The target was ribosome-binding factor A from Spirochaetales.

Target sequence: MSEYSGKRLENRILETISTMIVNGMIKNPNLSRFTSITEVDLSSDNANATVYVSCADERGLDKTVRALNSASGFIQTHIAKVLKTRNTPKLLFKADNSFIEGERLNNIIDEAMGRK

Starting nanobody, numbered sequentially along the chain: EVQLVESGGGLVQPGGSLRLSCVGSGRHVNFLSMGWYRQAPGQEPEFLARILFLTITSYADSVKGRFTISRDLAKSTVYLQMDYLKPEDTAVYYCNAYGGRRGVEAWGQGTQVTVSS

Predicted starting complex, target first:
Amino acid sequence: MSEYSGKRLENRILETISTMIVNGMIKNPNLSRFTSITEVDLSSDNANATVYVSCADERGLDKTVRALNSASGFIQTHIAKVLKTRNTPKLLFKADNSFIEGERLNNIIDEAMGRK
Amino acid sequence: EVQLVESGGGLVQPGGSLRLSCVGSGRHVNFLSMGWYRQAPGQEPEFLARILFLTITSYADSVKGRFTISRDLAKSTVYLQMDYLKPEDTAVYYCNAYGGRRGVEAWGQGTQVTVSS
């Protein structure tokens, strides 16, 4: 059950953090409202989770990652309560720059943000 | 691997409404763009609506004011609410996810919408 359990937990963590962001639960002025969580990678022992973060505003990405890392303990505590985990992974948030190189996605973002 | 499954299509009268659903399995929230396209016979695929970065919505001019995209993160579902339907809206409607770390693009198999008396 270990590998399937890990992937299920990754998805639940991703959903929980995304919900916290959408609901304004993370009170940090540097957290961009255009933030998205793109992936959660658990370590093999489920003790640590790397959380990949994207931001529609490229210049806000580093700030939003720092804001999330500053709140990592609060986020971890909330995850433990929602998912009822006994040993909730420690969280490390990292920038996900994979979409920046996509011209199609950048054009879509520019149109949606009114940048033409 | 991500799979997208559409539902909610069917036959509806002109002026009627339908709500399409797209359920993602796997890592559905790890795509940066999720949205809807349609294709009528003999026509090229047409973009309708998308959600970017959890909250940013974008619509094709042809459907603005009639179609509304939304999502429910807890249910891993993206919706397309279609109001004031016309016979010209008859098509197969596809859910699409694009971008992110693991996948470049994923499509559902489509759901038929027919607007006719």

All structures and binding outcomes described here were computed, not measured.

The first design introduced R27G/F53G/T55V into the starting nanobody, the initial reference. Our model suggested that recognition of the target was essentially unaffected, so the reference was kept. Gly27 gave up salt bridges to target Glu10 and Glu39, and Gly53 gave up broad packing that included target Phe34, Ser36 and Phe99. New contacts may have compensated: binder Val55 met target Val22, and binder Arg50 paired with target Glu111.

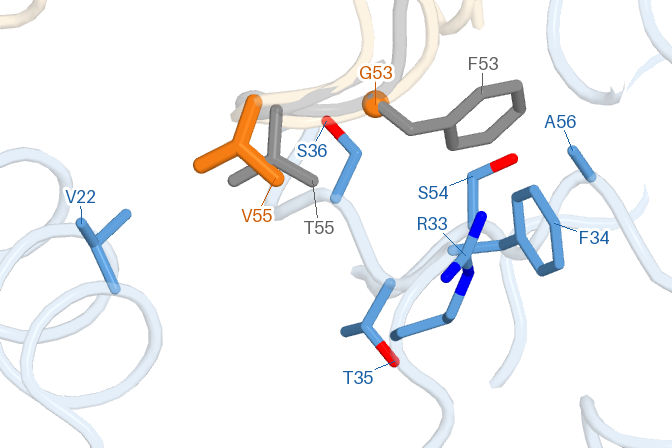
F53G/T55V near target Val22, Phe34 and Ser36, with old side chains gray, new ones orange and target residues blue. Only one of the repeated predictions is pictured each time, with dashes for its possible hydrogen bonds; a bond that most other predictions lack is treated as absent in the text.

If F53L/T55S/R102Y was introduced, binding was predicted to weaken. The binder could not be placed reliably, but a smaller side chain at position 53 and removal of the charge that paired with target Glu39 were plausible costs.

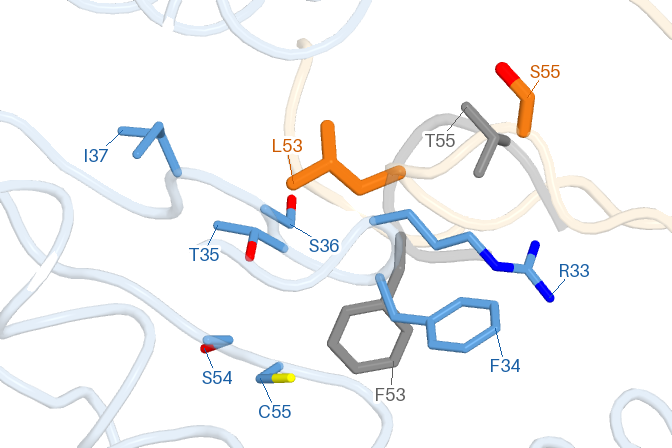
F53L/T55S laid onto the earlier pose, near target Arg33, Phe34 and Ser36.

The computed effect of F53G/I56F on target engagement was a large improvement, and this design became the reference. Where binder Ile56 had rested against target Phe34, the larger Phe56 also reached target Arg33, Ala112 and Met113. Gly53 again surrendered packing, while binder Phe31 gained a backbone hydrogen bond to target Ser36. An aromatic ring may have been more useful at position 56 than at 53, although neither replacement was tested alone.

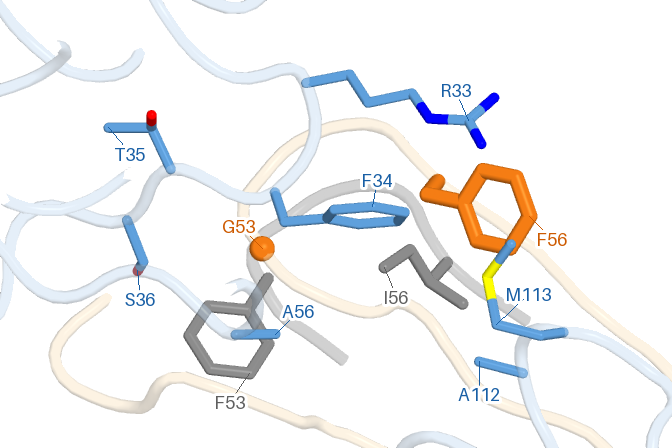
F53G/I56F with target Arg33, Phe34, Ala112 and Met113.

Our model suggested that S33A/L52I greatly hindered recognition. Ala33 lost the serine's glancing contact with target Ile108. Ile52 stayed against target Phe34 but exchanged target Ala56 and Ala112 for Ile108, and the hydrogen bond from binder Phe31 disappeared. These modest changes did not readily explain so large a decline.

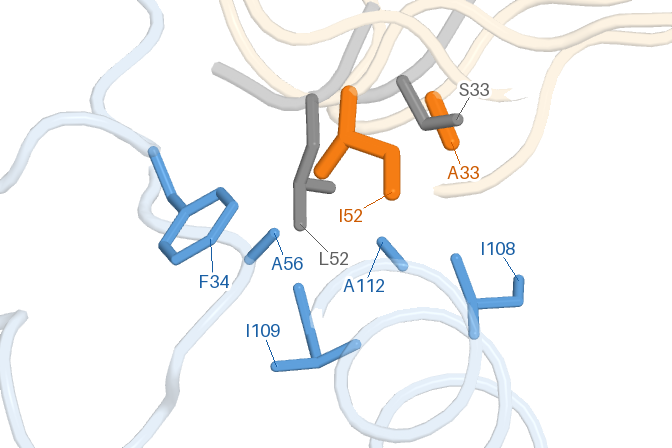
L52I/S33A with target Phe34, Ile108 and Ala112.

With V29S/L52I/T55D introduced, binding was expected to weaken. Ser29 lost a light contact with target Leu14, and Ile52 lay against target Phe34, Ile108 and Ile109. Asp55 lacked the threonine's hydrogen bond to the backbone of target Arg33 and put a charge beside the target's nonpolar Val22, both possible penalties.

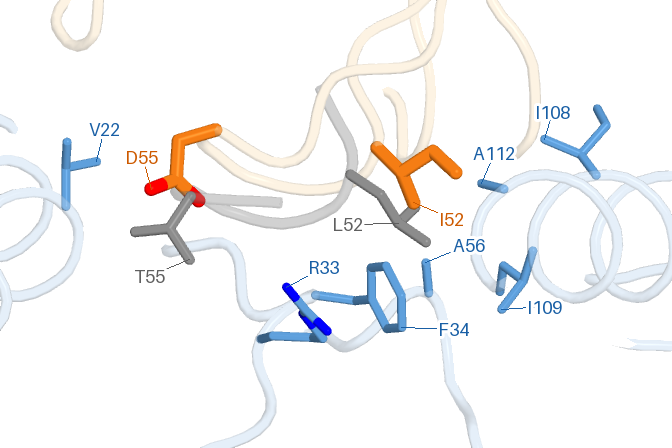
L52I/T55D with target Val22, Arg33, Phe34 and Ile109.

For V29R/F31D/G100L, predicted engagement fell far below that of the reference, and no dependable arrangement emerged. Charges had replaced hydrophobic side chains near target Leu14 and Ser36, while leucine added bulk where glycine had skimmed target Ser98. Any of these could have disturbed the binding loops.

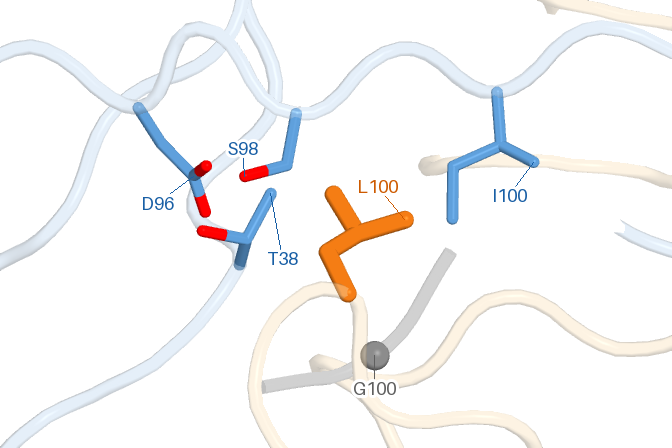
G100L with target Asp96, Ser98 and Ile100.

The model indicated that T55D/S58K strongly hindered recognition, leaving the binder's position uncertain. In the reference, binder Thr55 had hydrogen-bonded to the backbone of target Arg33, and binder Ser58 had fitted against target Ala112. Both small hydroxyl side chains became charged ones, which are generally costlier to bury.

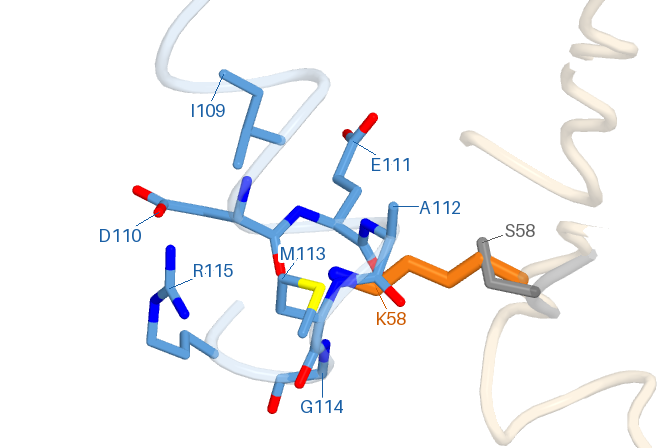
S58K laid onto the earlier pose, near target Glu111 and Ala112.

If L32Y/R50I/F56K was introduced, binding was predicted to weaken sharply. Without a trustworthy structure, only the former contacts offered clues. Ile50 could not retain the salt bridge to target Glu111, Lys56 removed the ring beside target Phe34, and Tyr32 may have crowded target Ala56 and Phe99.

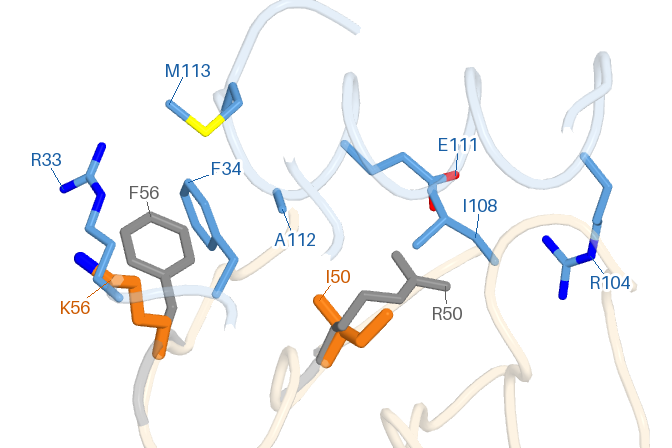
F56K/R50I laid onto the earlier pose, near target Phe34, Ile108 and Glu111.

The modelled effect of L32W/Y98F/G99T was a large reduction in engagement, with no well-defined complex. Binder Tyr98 had lain against target Phe99, Arg104, Leu105 and Ile108, and phenylalanine removed only its hydroxyl. Added bulk at binder positions 32 and 99, both near target Phe99, was another possible cause.

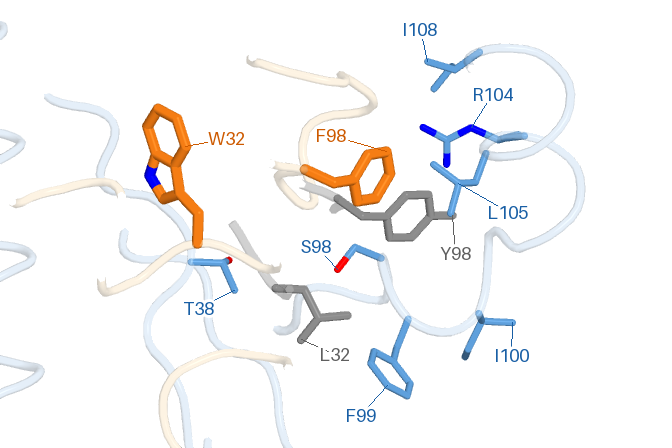
Y98F/L32W with target Phe99, Arg104 and Leu105.

Our model suggested that L52I/S58K/Y98L enhanced recognition, and this design became the reference. The binder shifted on the target. Ile52 now met target Phe34 and Ile109, Lys58 left target Ala112 and only brushed Glu111, and Leu98 retained the tyrosine's contacts with target Arg104 and Leu105. Binder Asn30 gained target Phe99, and binder Leu32 gained target Glu101 and Leu105, while the salt bridge to target Glu10 and the hydrogen bond to target Ser36 were lost.

L52I and S58K had each appeared in poorer designs, so their effects probably depended on context. The smaller residue at position 98 may have permitted the shift, but its contribution was not isolated.

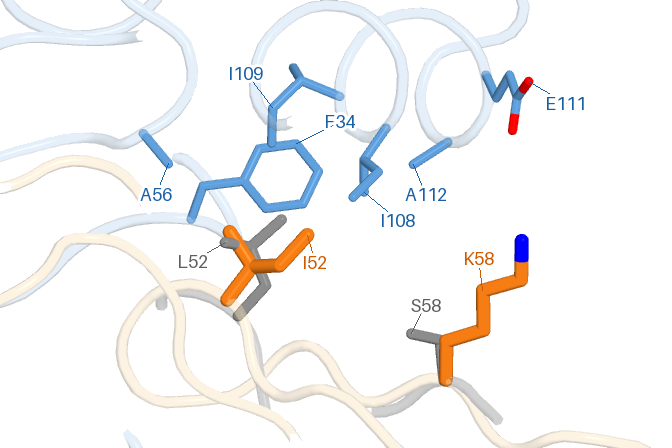
L52I/S58K with target Phe34, Ile109 and Glu111.

With L32F/L54I introduced, binding was expected to weaken greatly, and the model found no convincing placement. Binder Leu32 had nestled against target Ala56, Phe99, Glu101 and Leu105. Binder Leu54 had contacted target Ser18, Ile21 and Ser36 while sharing a main-chain hydrogen bond with target Thr35. Both replacements preserved hydrophobicity, which suggested that shape mattered at one or both sites.

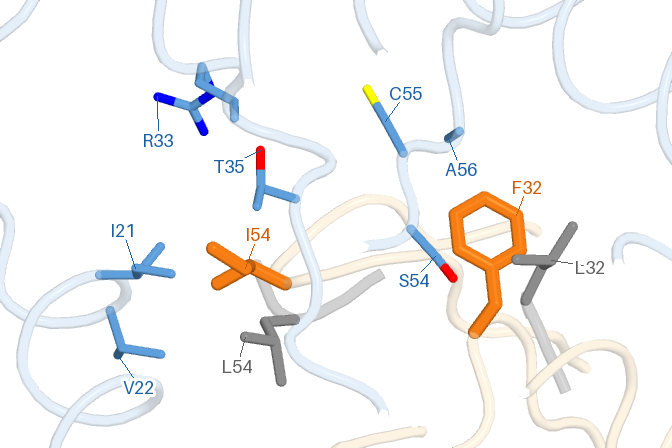
L54I/L32F with target Ile21, Thr35 and Ala56.

For L98I/G100V/E105L, computed engagement was greatly reduced, and the binding geometry was unresolved. Leu105 removed the binder's charge partner for target Arg104, and Ile98 changed the branching beside that same arginine. Valine, being more constrained than glycine, may also have disrupted the main-chain hydrogen bond from binder position 100 to target Ile100.

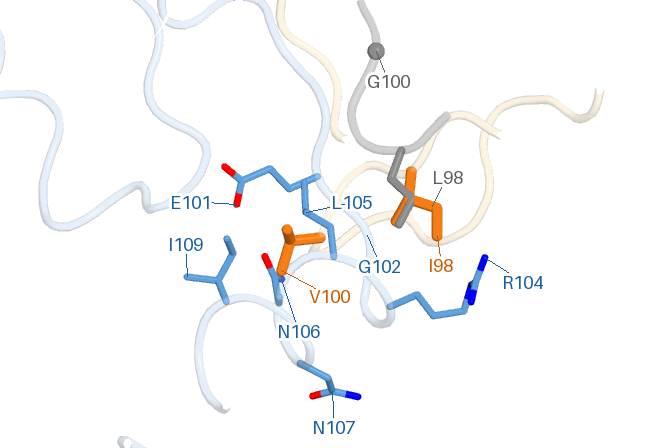
G100V/L98I laid onto the earlier pose, near target Glu101, Arg104 and Leu105.

The model indicated that G53V/E105R severely hindered recognition, and it offered no reliable complex. Val53 added a branched side chain where glycine had grazed target Phe34, Thr35 and Ser36. Arg105 replaced the salt bridge to target Arg104 with a potential repulsion.

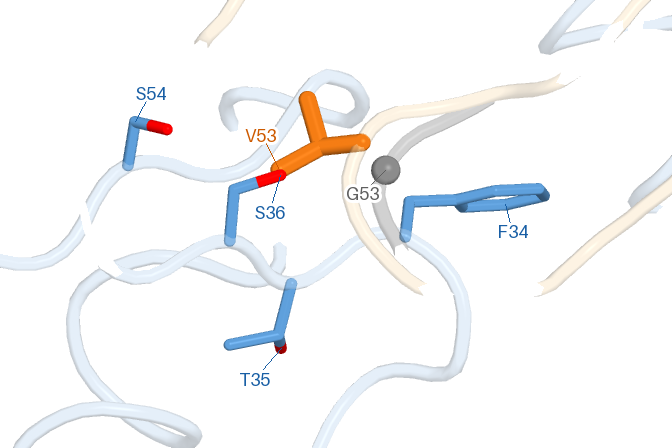
G53V laid onto the earlier pose, near target Phe34, Thr35 and Ser36.

If L32I/G53H/F56D was introduced, much weaker binding was predicted. The new contacts could not be established, but aspartate was probably a poor substitute for the ring against target Phe34 and Ala112. Bulk at binder position 53 and altered branching at position 32 may also have contributed.

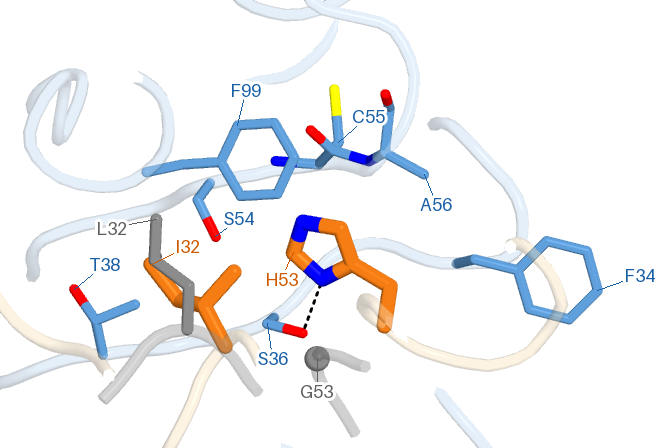
L32I/G53H with target Phe34, Ser36, Ala56 and Phe99.

The predicted effect of F31H/R50Y/G103T was a large loss of engagement, with no settled orientation. The former contacts explained little: binder Phe31 and Gly103 had only grazed target Phe99 and Ile100, respectively, and binder Arg50 had sat near the like charge of target Arg104.

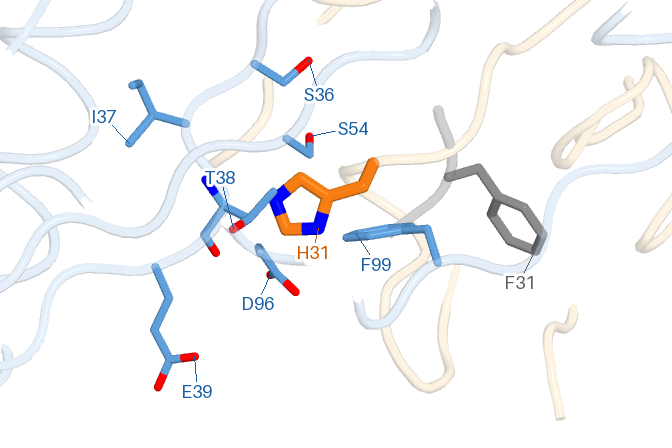
F31H laid onto the earlier pose, near target Ser36, Thr38 and Phe99.

Our model suggested that S33K/L54F/F56Y greatly hindered recognition, and it could not position the binder with confidence. Every replacement added bulk: Lys33 near target Leu105, Phe54 near target Ile21 and Thr35, and Tyr56 near target Phe34. Crowding was therefore a reasonable interpretation.

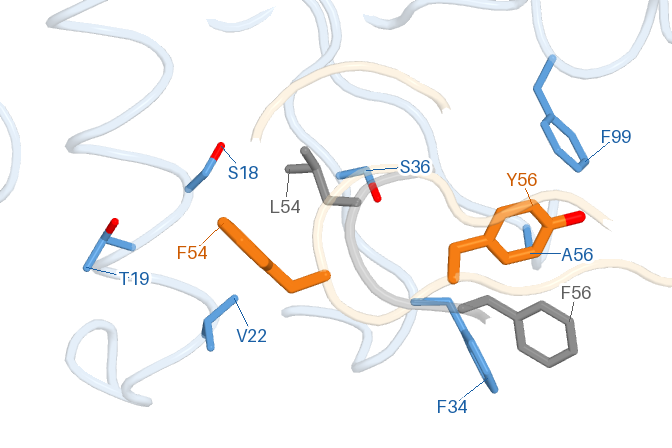
L54F/F56Y with target Ser18, Val22, Phe34 and Ser36.

With N30W/R50S introduced, binding was expected to weaken markedly. Despite its size, Trp30 made no persistent contact, whereas asparagine had rested on target Phe99. Ser50 only brushed target Ile108. Although a like charge had been removed from beside target Arg104, that arginine lost its hydrogen bonds to binder Tyr37 and Asn96. New packing against target Ile108 and Glu111 apparently did not compensate.

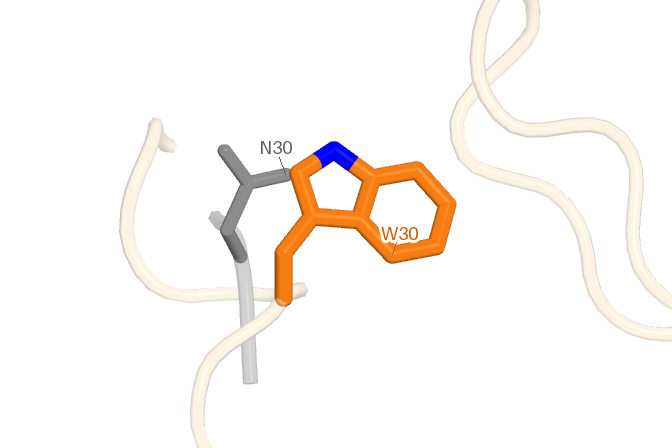
N30W, with the old binder laid onto the new pose and no target residue close enough to draw.

For N30G/L54F, modelled engagement was far below that of the reference, and no credible placement was found. Gly30 removed the side chain that had met target Phe99. Phe54 may have been too large to preserve the binder's backbone pairing with target Thr35.

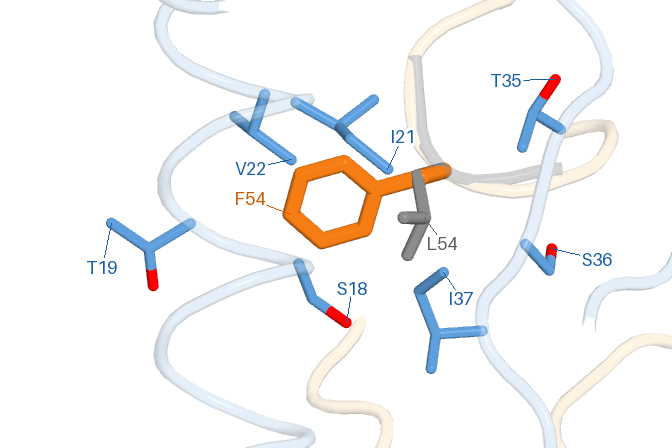
L54F laid onto the earlier pose, near target Ser18, Ile21 and Thr35.

The model indicated that R50K/G103D strongly hindered recognition, leaving the complex poorly defined. Lys50 preserved the positive charge near target Arg104, and binder Gly103 had scarcely contacted target Ile100, so the contacts gave no clear explanation. The loop may have needed the conformational freedom of glycine.

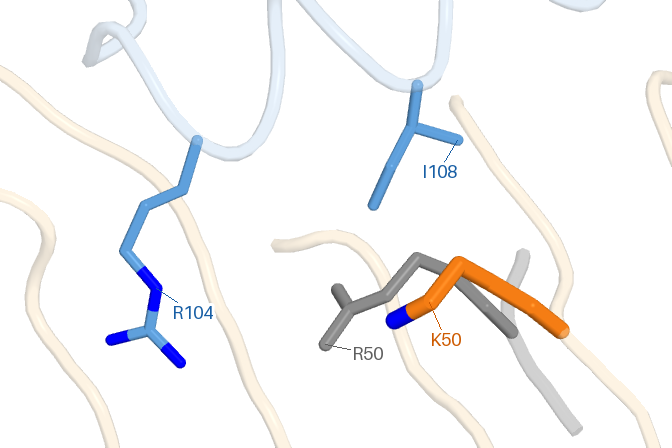
R50K with target Arg104 and Ile108.

The best design overall carried L52I/F53G/I56F/S58K/Y98L. It had a confidently modelled interface and was predicted to bind far better than the starting nanobody.

Final sequence: EVQLVESGGGLVQPGGSLRLSCVGSGRHVNFLSMGWYRQAPGQEPEFLARIIGLTFTKYADSVKGRFTISRDLAKSTVYLQMDYLKPEDTAVYYCNALGGRRGVEAWGQGTQVTVSS

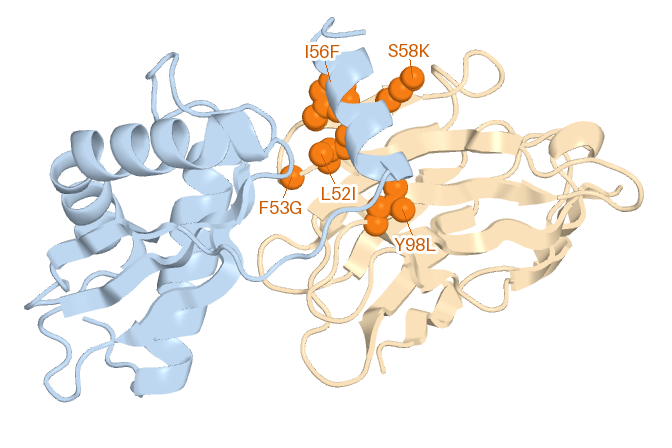
The final complex, with the target pale blue, the binder pale orange and side chains that differ from the start as orange spheres.

Taken together, the predictions favored closely fitted hydrophobic side chains on the binder: Phe56 and Ile52 around target Phe34, Leu32 against target Phe99 and Leu105, Leu98 against target Arg104 and Leu105, and Leu54 beside target Ile21. Polar contacts accompanied this packing. Binder Leu54, Thr55 and Gly100 hydrogen-bonded to the target backbone at Thr35, Arg33 and Ile100, respectively. Binder Tyr37, Asn96 and the acidic Glu105 engaged target Arg104, and binder Arg101 paired with target Asp96.

The predictions also favored keeping the binder's Asn30, Arg50 and glycines at 53, 100 and 103. They disfavored aromatic or beta-branched residues at binder positions 32 and 54, charges at 55 and 56, and loss of the acid at 105. Because replacements were always made together, these preferences were inferred from combinations rather than established one position at a time.